The surface to be recognized on the ant regulatory protein zeste poses a mixed chemical problem. Small nonpolar side chains lie among amides and charges of both signs, along two helices and the loop between them, so a binder must cover the former without leaving the latter short of partners. All structures and binding effects described here are computed, and none has been measured in a laboratory.

The target sequence is: MQRQKNFSDAEKKSLINLIFLQRDVIENKESDRLIMVKKDKAWADITAQYNVNATIPRSEKSLRNCWDNMKKAARKYCAAIKRESYKTGINFFKNMMKYYRYAHQR

The starting binder, a nanobody, is: EVQLVESGGGVVQPGGSLRLSCVASRIDFSKSSMAWYRQTPGNQRDWLATITSDGSLYYADSVKGRFTVSRDNAKNTVYLQMNSLRPEDTALYYCRDNKDGYWGQGTLVTVSS

Folding the sequences together gives this model.
């Protein structure tokens, strides 16, 4: 099977915005069964909303993988410049948005 | 191998109704959100409606109030009830599994006097 096209910076920004609205669920460190059910629901809702006007519809599986890769890239960027200021919460999301805006300008 | 099979398309006069069905096999249907799209020649597929695994409903503005999406998990089937059909609704209609991104082959709807 062919791989899906790589995510553009615009697509990543759209995904970050949707995840941000549900960040307390998506990035909850707890692993109990109720939290996992809430995460599954949140991802279904994010996927539905992402695909409303998407030029390339993306599966939930693809969006979850993209998010994992974006977090890895952001952590690597933080390690390269300064790491203490955006490890968790709202600051983590703000720094991810800055990172992807910076990469886009290049 | 995953299969999504749409049916229920046909020719109908303006103002008429059709009910589309999509039967899924070899997916965990109760855990998947299901969506309907349509496509006209030379254009991208347009999103119409989504029903999530927990029953949340989403509709495009162009079909809100006229189309209803529903699901029957016992039959692994998602439905699109289309009422008050217009010539602009003429298209190839697809169902989609949002969890893994599979598409059906499509069913043709023609709205013509």
């Amino acid at each position: 099977m062919q791989r899906q096209k790589n995510f553009s910076d615009a697509e990543k920004k759209s995904l970050i915005n949707l995840i941000f609205l549900q960040r307390d669920v998506i990035e909850n460190k707890e692993s109990d069964r109720l939290i996992m059910v809430k995460k599954d629901k949140a991802w279904a809702d994010i996927t539905a909303q992402y695909n409303v006007n998407a030029t390339i519809p993306r599966s939930e599986k693809s969006l979850r993988n993209c998010w994992d890769n974006m977090k890895k890239a952001a952590r690597k960027y933080c390690a390269a410049i300064k790491r203490e200021s955006y490890k968790t919460g709202i600051n983590f999301f703000k720094n991810m948005m800055k990172y992807y805006r910076y990469a886009h300008q290049r | 191998e995953v299969q999504l099979v749409e049916s229920g398309g046909g020719v109908v006069q303006p103002g008429g109704s059709l009910r589309l069905s999509c039967v899924a096999s070899r997916i965990d249907f109760s855990k998947s959100s299901m969506a309907w799209y349509r496509q006209t020649p030379g254009n991208q597929r347009d999103w119409l409606a989504t029903i999530t695994s927990d029953g949340s409903l989403y509709y495009a503005d162009s079909v809100k109030g006229r189309f209803t999406v529903s699901r029957d998990n016992a039959k692994n089937t998602v439905y699109l009830q289309m009422n008050s059909l217009r010539p602009e609704d003429t298209a190839l209609y697809y169902c989609r599994d949002n969890k893994d991104g599979y598409w059906g082959q499509g069913t043709l709807v023609t709205v013509s006097s």

Both chains are numbered sequentially, without antibody numbering conventions. Each step modifies the template, meaning the best design so far.

The first step makes two replacements in the binder's CDR3: Arg96 to Ile and Gly101 to Lys. Arg96 rests against the target's Pro57, while Gly101 grazes its Ser59. The variant is predicted to fall far short of the template. No reliable binding arrangement emerges, and the loss cannot be assigned to either replacement alone.

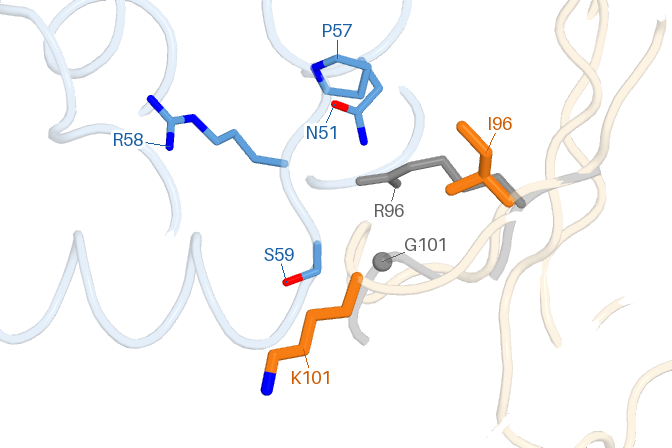
Arg96 to Ile and Gly101 to Lys are overlaid on the template's pose near target Pro57 and Ser59, with old side chains gray, new ones orange and target residues blue. The close-ups each come from a single predicted structure, whose polar contacts are dashed; only those that persist from model to model count as bonds in the text.

Next come Ser33 to Tyr in CDR1 and Tyr58 to Ile in CDR2. Ser33 brushes the target's Ala44; Tyr58 hydrogen-bonds to its Asp45 and lies across Ala48 and Gln49. This variant loses much of its predicted affinity and has no well-defined placement. Added bulk at 33, the missing phenol at 58, or both could be responsible.

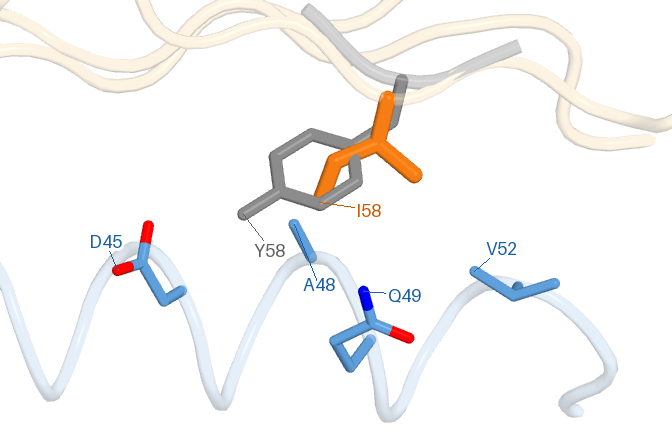
Tyr58 to Ile is shown with target Asp45, Ala48 and Gln49.

The binder's Asp54, in CDR2, forms a salt bridge with the target's Lys41 but also sits near the like charge of Asp45. If we change Asp54 to Gly, we can expect tighter binding. Glycine makes no lasting contact, and the binder's Tyr37 leaves Pro57, but its Ser56 now hydrogen-bonds to Asp45. Relief from repulsion probably outweighs the lost salt bridge, and glycine's flexibility may help the loop settle. Gly54 enters the template.

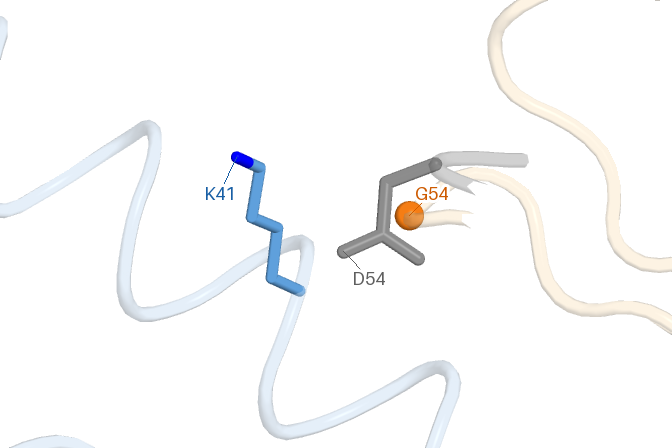
Asp54 to Gly is shown with target Lys41.

The following step changes Asp100 to Ser in CDR3, where the aspartate only skims the target's Ser59 and Lys61. The binder carrying serine greatly underperforms the template in the model and finds no dependable position. Such light contacts hardly explain this, although attraction to Lys61 or support for the loop's shape might.

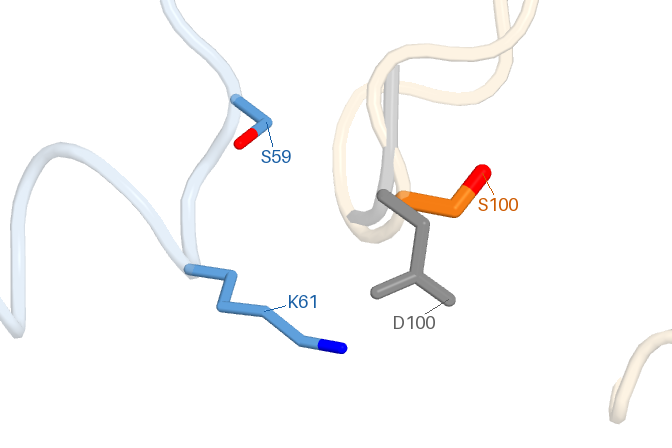
Asp100 to Ser is shown with target Ser59 and Lys61.

Also in CDR3, Asn98 leans on the target's Thr47 and forms a main-chain hydrogen bond with Glu60. With Asn98 to His, the binder is computed to perform much worse than the template. Both contacts survive, the ring reaches the target's Asn51, and Tyr37 returns to Pro57. The contacts give no clear cause, though a rigid ring may fit awkwardly here.

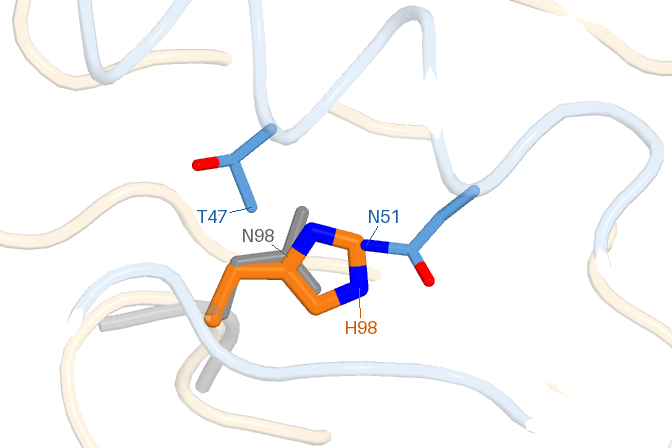
Asn98 to His is shown with target Thr47 and Asn51.

Another replacement of this residue beside Thr47 is Asn98 to Leu. The variant keeps roughly the same predicted affinity. Leucine preserves the packing and the main-chain bond, while the binder's Lys99 comes near the similarly charged Arg64 of the target. Since leucine branches at the same carbon as asparagine, shape may matter more than polarity. The template retains Asn98.

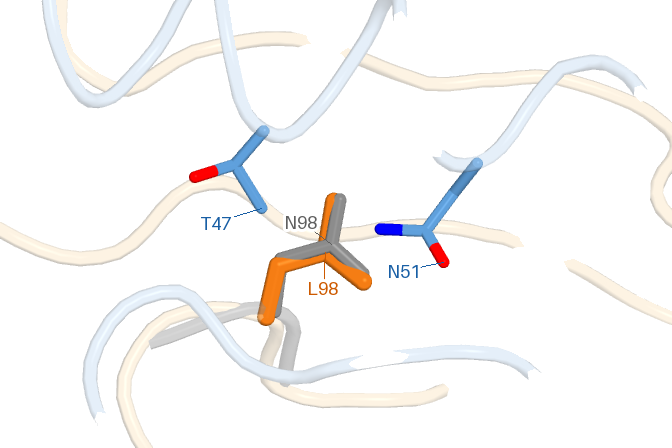
Asn98 to Leu is shown with target Thr47 and Asn51.

In the current template, the binder's Tyr58 hydrogen-bonds to both Asp45 and Gln49 while covering Ala48 and Gln49. If we introduce Tyr58 to Phe, the model indicates far looser binding. It can no longer place the binder with confidence. Only the hydroxyl has been removed, which suggests that its hydrogen bonds anchor this part of the interface.

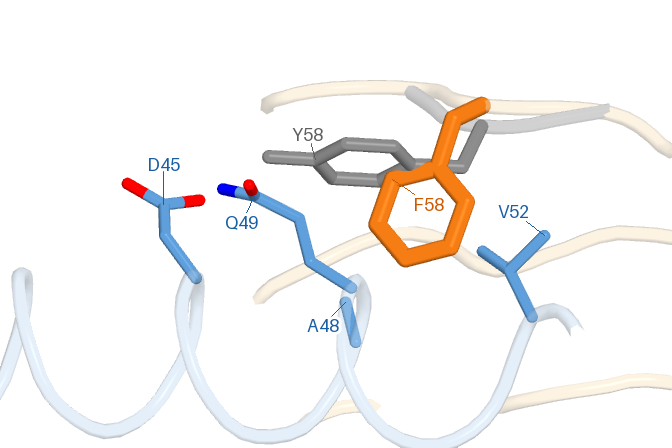
Tyr58 to Phe is overlaid on the template's pose beside target Asp45, Ala48 and Gln49.

Tyr58 to Met puts a flexible thioether in place of that same hydrogen-bonding ring. This binder is predicted to trail the template by a wide margin. Its placement is uncertain too, consistent with nonpolar contact being a poor substitute for the hydroxyl.

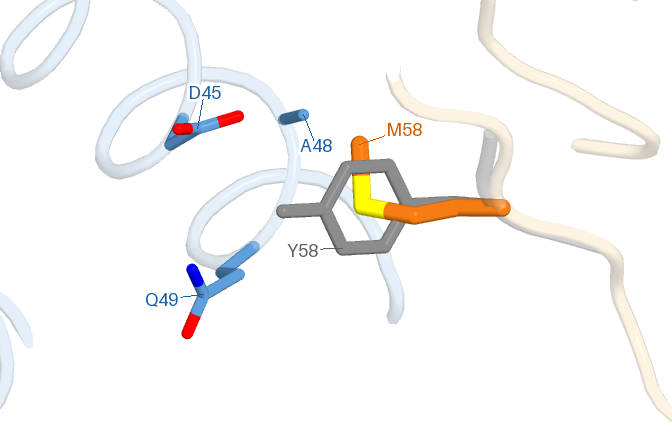
Tyr58 to Met is overlaid on the template's pose beside target Asp45, Ala48 and Gln49.

The next step combines Ser30 to Arg in CDR1 with Lys99 to Arg in CDR3. Ser30 has no persistent contact, whereas Lys99 forms main-chain hydrogen bonds with the target's Glu60 and Lys61. The resulting binder outperforms the template in the prediction. Arg30 makes no stable contact either, and Arg99 keeps the same bonds, so the contacts neither explain the gain nor identify its source. Both replacements are carried forward.

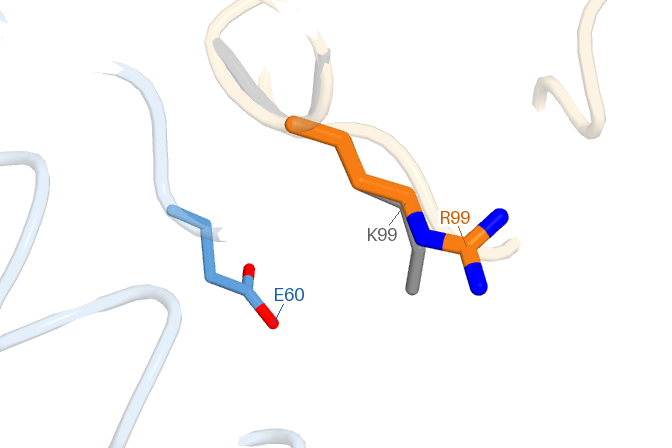
Lys99 to Arg is shown with target Glu60.

The binder's Asp100 now forms a salt bridge with the target's Lys61. The Asp100 to Thr variant suffers a large drop in computed affinity and lacks a credible docking arrangement. Threonine, like serine, is polar but neutral, so the two results together point to a need for the carboxylate.

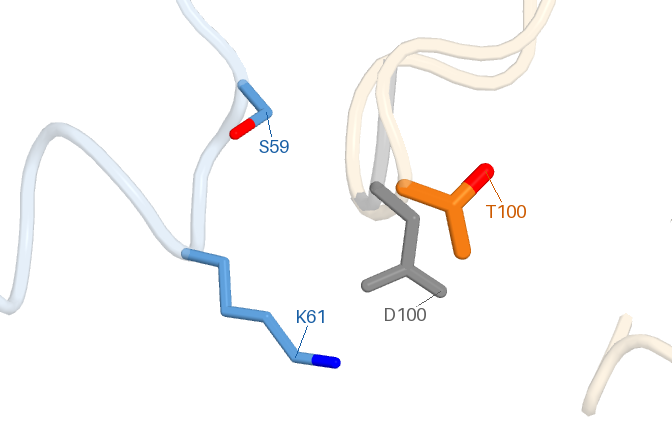
Asp100 to Thr is overlaid on the template's pose beside target Ser59 and Lys61.

Arg96 to Gly removes the binder side chain that rests on the target's Pro57. If we make this replacement, much looser binding is expected. Gly96 has no sustained contact, although the framework residues Tyr37 and Trp103 now meet Pro57. They apparently cannot compensate for an empty position 96, and glycine may also loosen the base of CDR3.

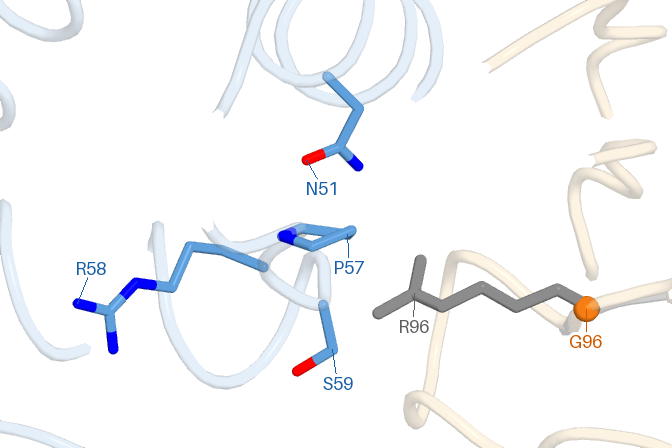
Arg96 to Gly is shown with target Asn51, Pro57, Arg58 and Ser59.

Ser33 to Met enlarges the CDR1 residue that lightly touches the target's Ala44. The binder carrying methionine ranks far below the template in predicted binding, with no convincing placement. There is probably little room against the helix, an inference that also fits the earlier tyrosine variant.

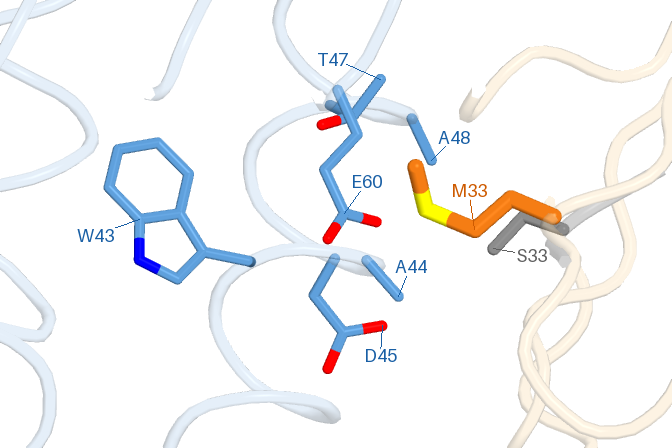
Ser33 to Met is overlaid on the template's pose among target Trp43, Ala44, Thr47 and Ala48.

Arg99 to Asp reverses the charge of the binder residue whose backbone pairs with Glu60 and Lys61. This binder is modelled to perform far worse than the template, and its position is unresolved. Aspartate could make the same main-chain bonds in principle, so repulsion from the target's Glu60 is a plausible cause. Lysine and arginine both avoid that conflict.

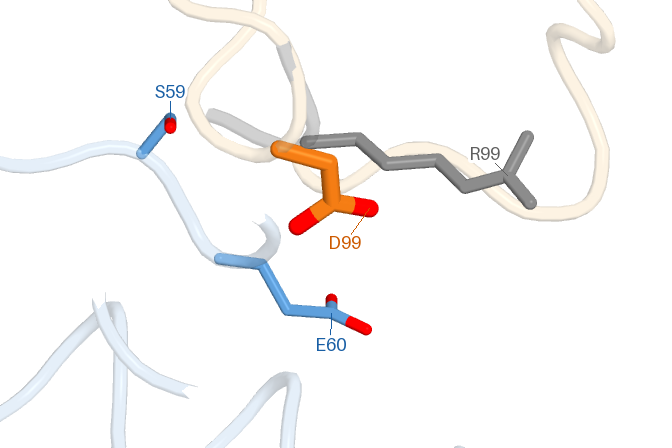
Arg99 to Asp is overlaid on the template's pose beside target Ser59 and Glu60.

In CDR2, Thr50 sits against the target's Ala48. The Thr50 to Met variant shows a steep fall in predicted affinity. Methionine extends its reach to the target's Asn51 and Val52, and Arg99 comes to lie on Glu60. However, Tyr58 loses its hydrogen bond to Asp45, and Asn98 leaves Thr47. The longer side chain seems to win contacts by displacing more valuable ones.

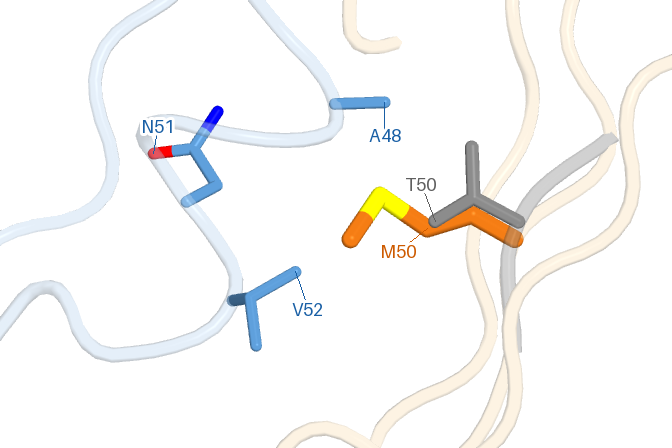
Thr50 to Met is shown with target Ala48, Asn51 and Val52.

Ser56, also in CDR2, hydrogen-bonds to the target's Asp45. If we change Ser56 to Gly, the calculation gives far weaker binding. Glycine holds no contact, and Tyr58 also loses its hydrogen bond and packing with Gln49. The serine hydroxyl thus appears to steady the loop and position the nearby tyrosine.

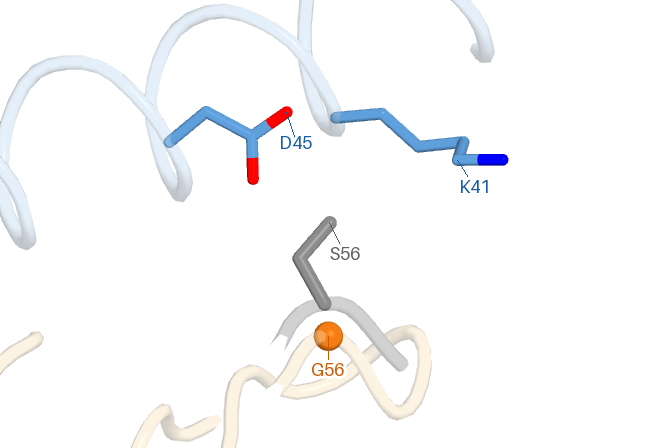
Ser56 to Gly is shown with target Lys41 and Asp45.

Arg96 to Tyr exchanges the binder's long, charged contact with Pro57 for an aromatic one. The binder carrying tyrosine is predicted to outperform the template. Tyr96 stays against Pro57 and adds a hydrogen bond to the backbone of the target's Ser59, while Tyr37 and Trp103 also close on the proline. Those framework contacts appeared with glycine too, so the tyrosine itself probably makes the difference: aromatic faces pack well against proline rings. Tyr96 joins the template.

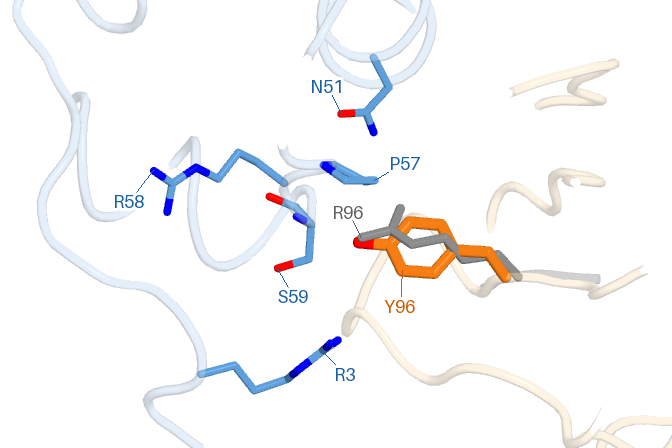
Arg96 to Tyr is shown with target Pro57, Arg58 and Ser59.

A further step pairs Ser56 to Thr with Tyr96 to Arg, altering the binder's hydrogen-bond partners for Asp45 and Ser59. The variant is computed to bind much less well than the template. Thr56 merely brushes Asp45, and Tyr58 loses its bond to that residue. Arg96 still meets Pro57, but the Ser59 bond and the Trp103 contact are gone. The preceding step suggests that restoring arginine accounts for some of the loss; threonine's share is not isolated.

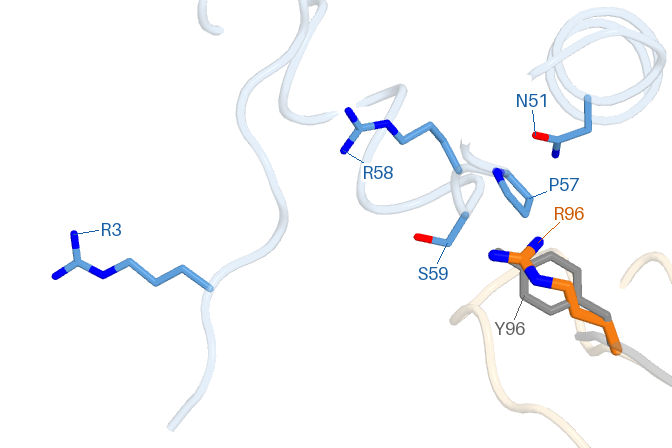
Tyr96 to Arg is shown with target Pro57, Arg58 and Ser59.

The best design overall carries Ser30 to Arg, Asp54 to Gly, Arg96 to Tyr and Lys99 to Arg. It is predicted to bind far better than the starting nanobody, through a confidently modelled interface.

Its sequence is: EVQLVESGGGVVQPGGSLRLSCVASRIDFRKSSMAWYRQTPGNQRDWLATITSGGSLYYADSVKGRFTVSRDNAKNTVYLQMNSLRPEDTALYYCYDNRDGYWGQGTLVTVSS

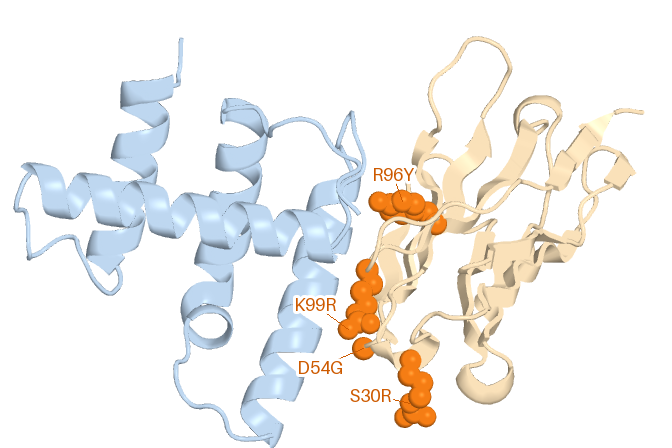
The final complex shows the target in pale blue, the binder in pale orange and the side chains that differ from the start as orange spheres.

Along the target's helix, the predictions favor hydroxyl groups from the binder: Ser56 for Asp45, and Tyr58 for Asp45 and Gln49. They prefer glycine to aspartate at 54 and compact residues at 33 and 50, facing the target's Ala44 and Ala48. The binder's Thr52 and Trp47 add packing on Ala44 and Val52, though neither was varied. At the target's loop, the preference is for Tyr96, which bonds to the Ser59 backbone and surrounds Pro57 together with Tyr37 and Trp103. Beyond it, binder positions 98 and 99 pair with the main chain of Glu60 and Lys61, favoring asparagine or leucine at 98 and a basic residue at 99, with Asp100 facing Lys61. The predictions discourage acidic side chains beside the target's Asp45 or Glu60, loss of the anchoring hydroxyls or the charge at 100, and extra bulk where the binder already lies close to the helix.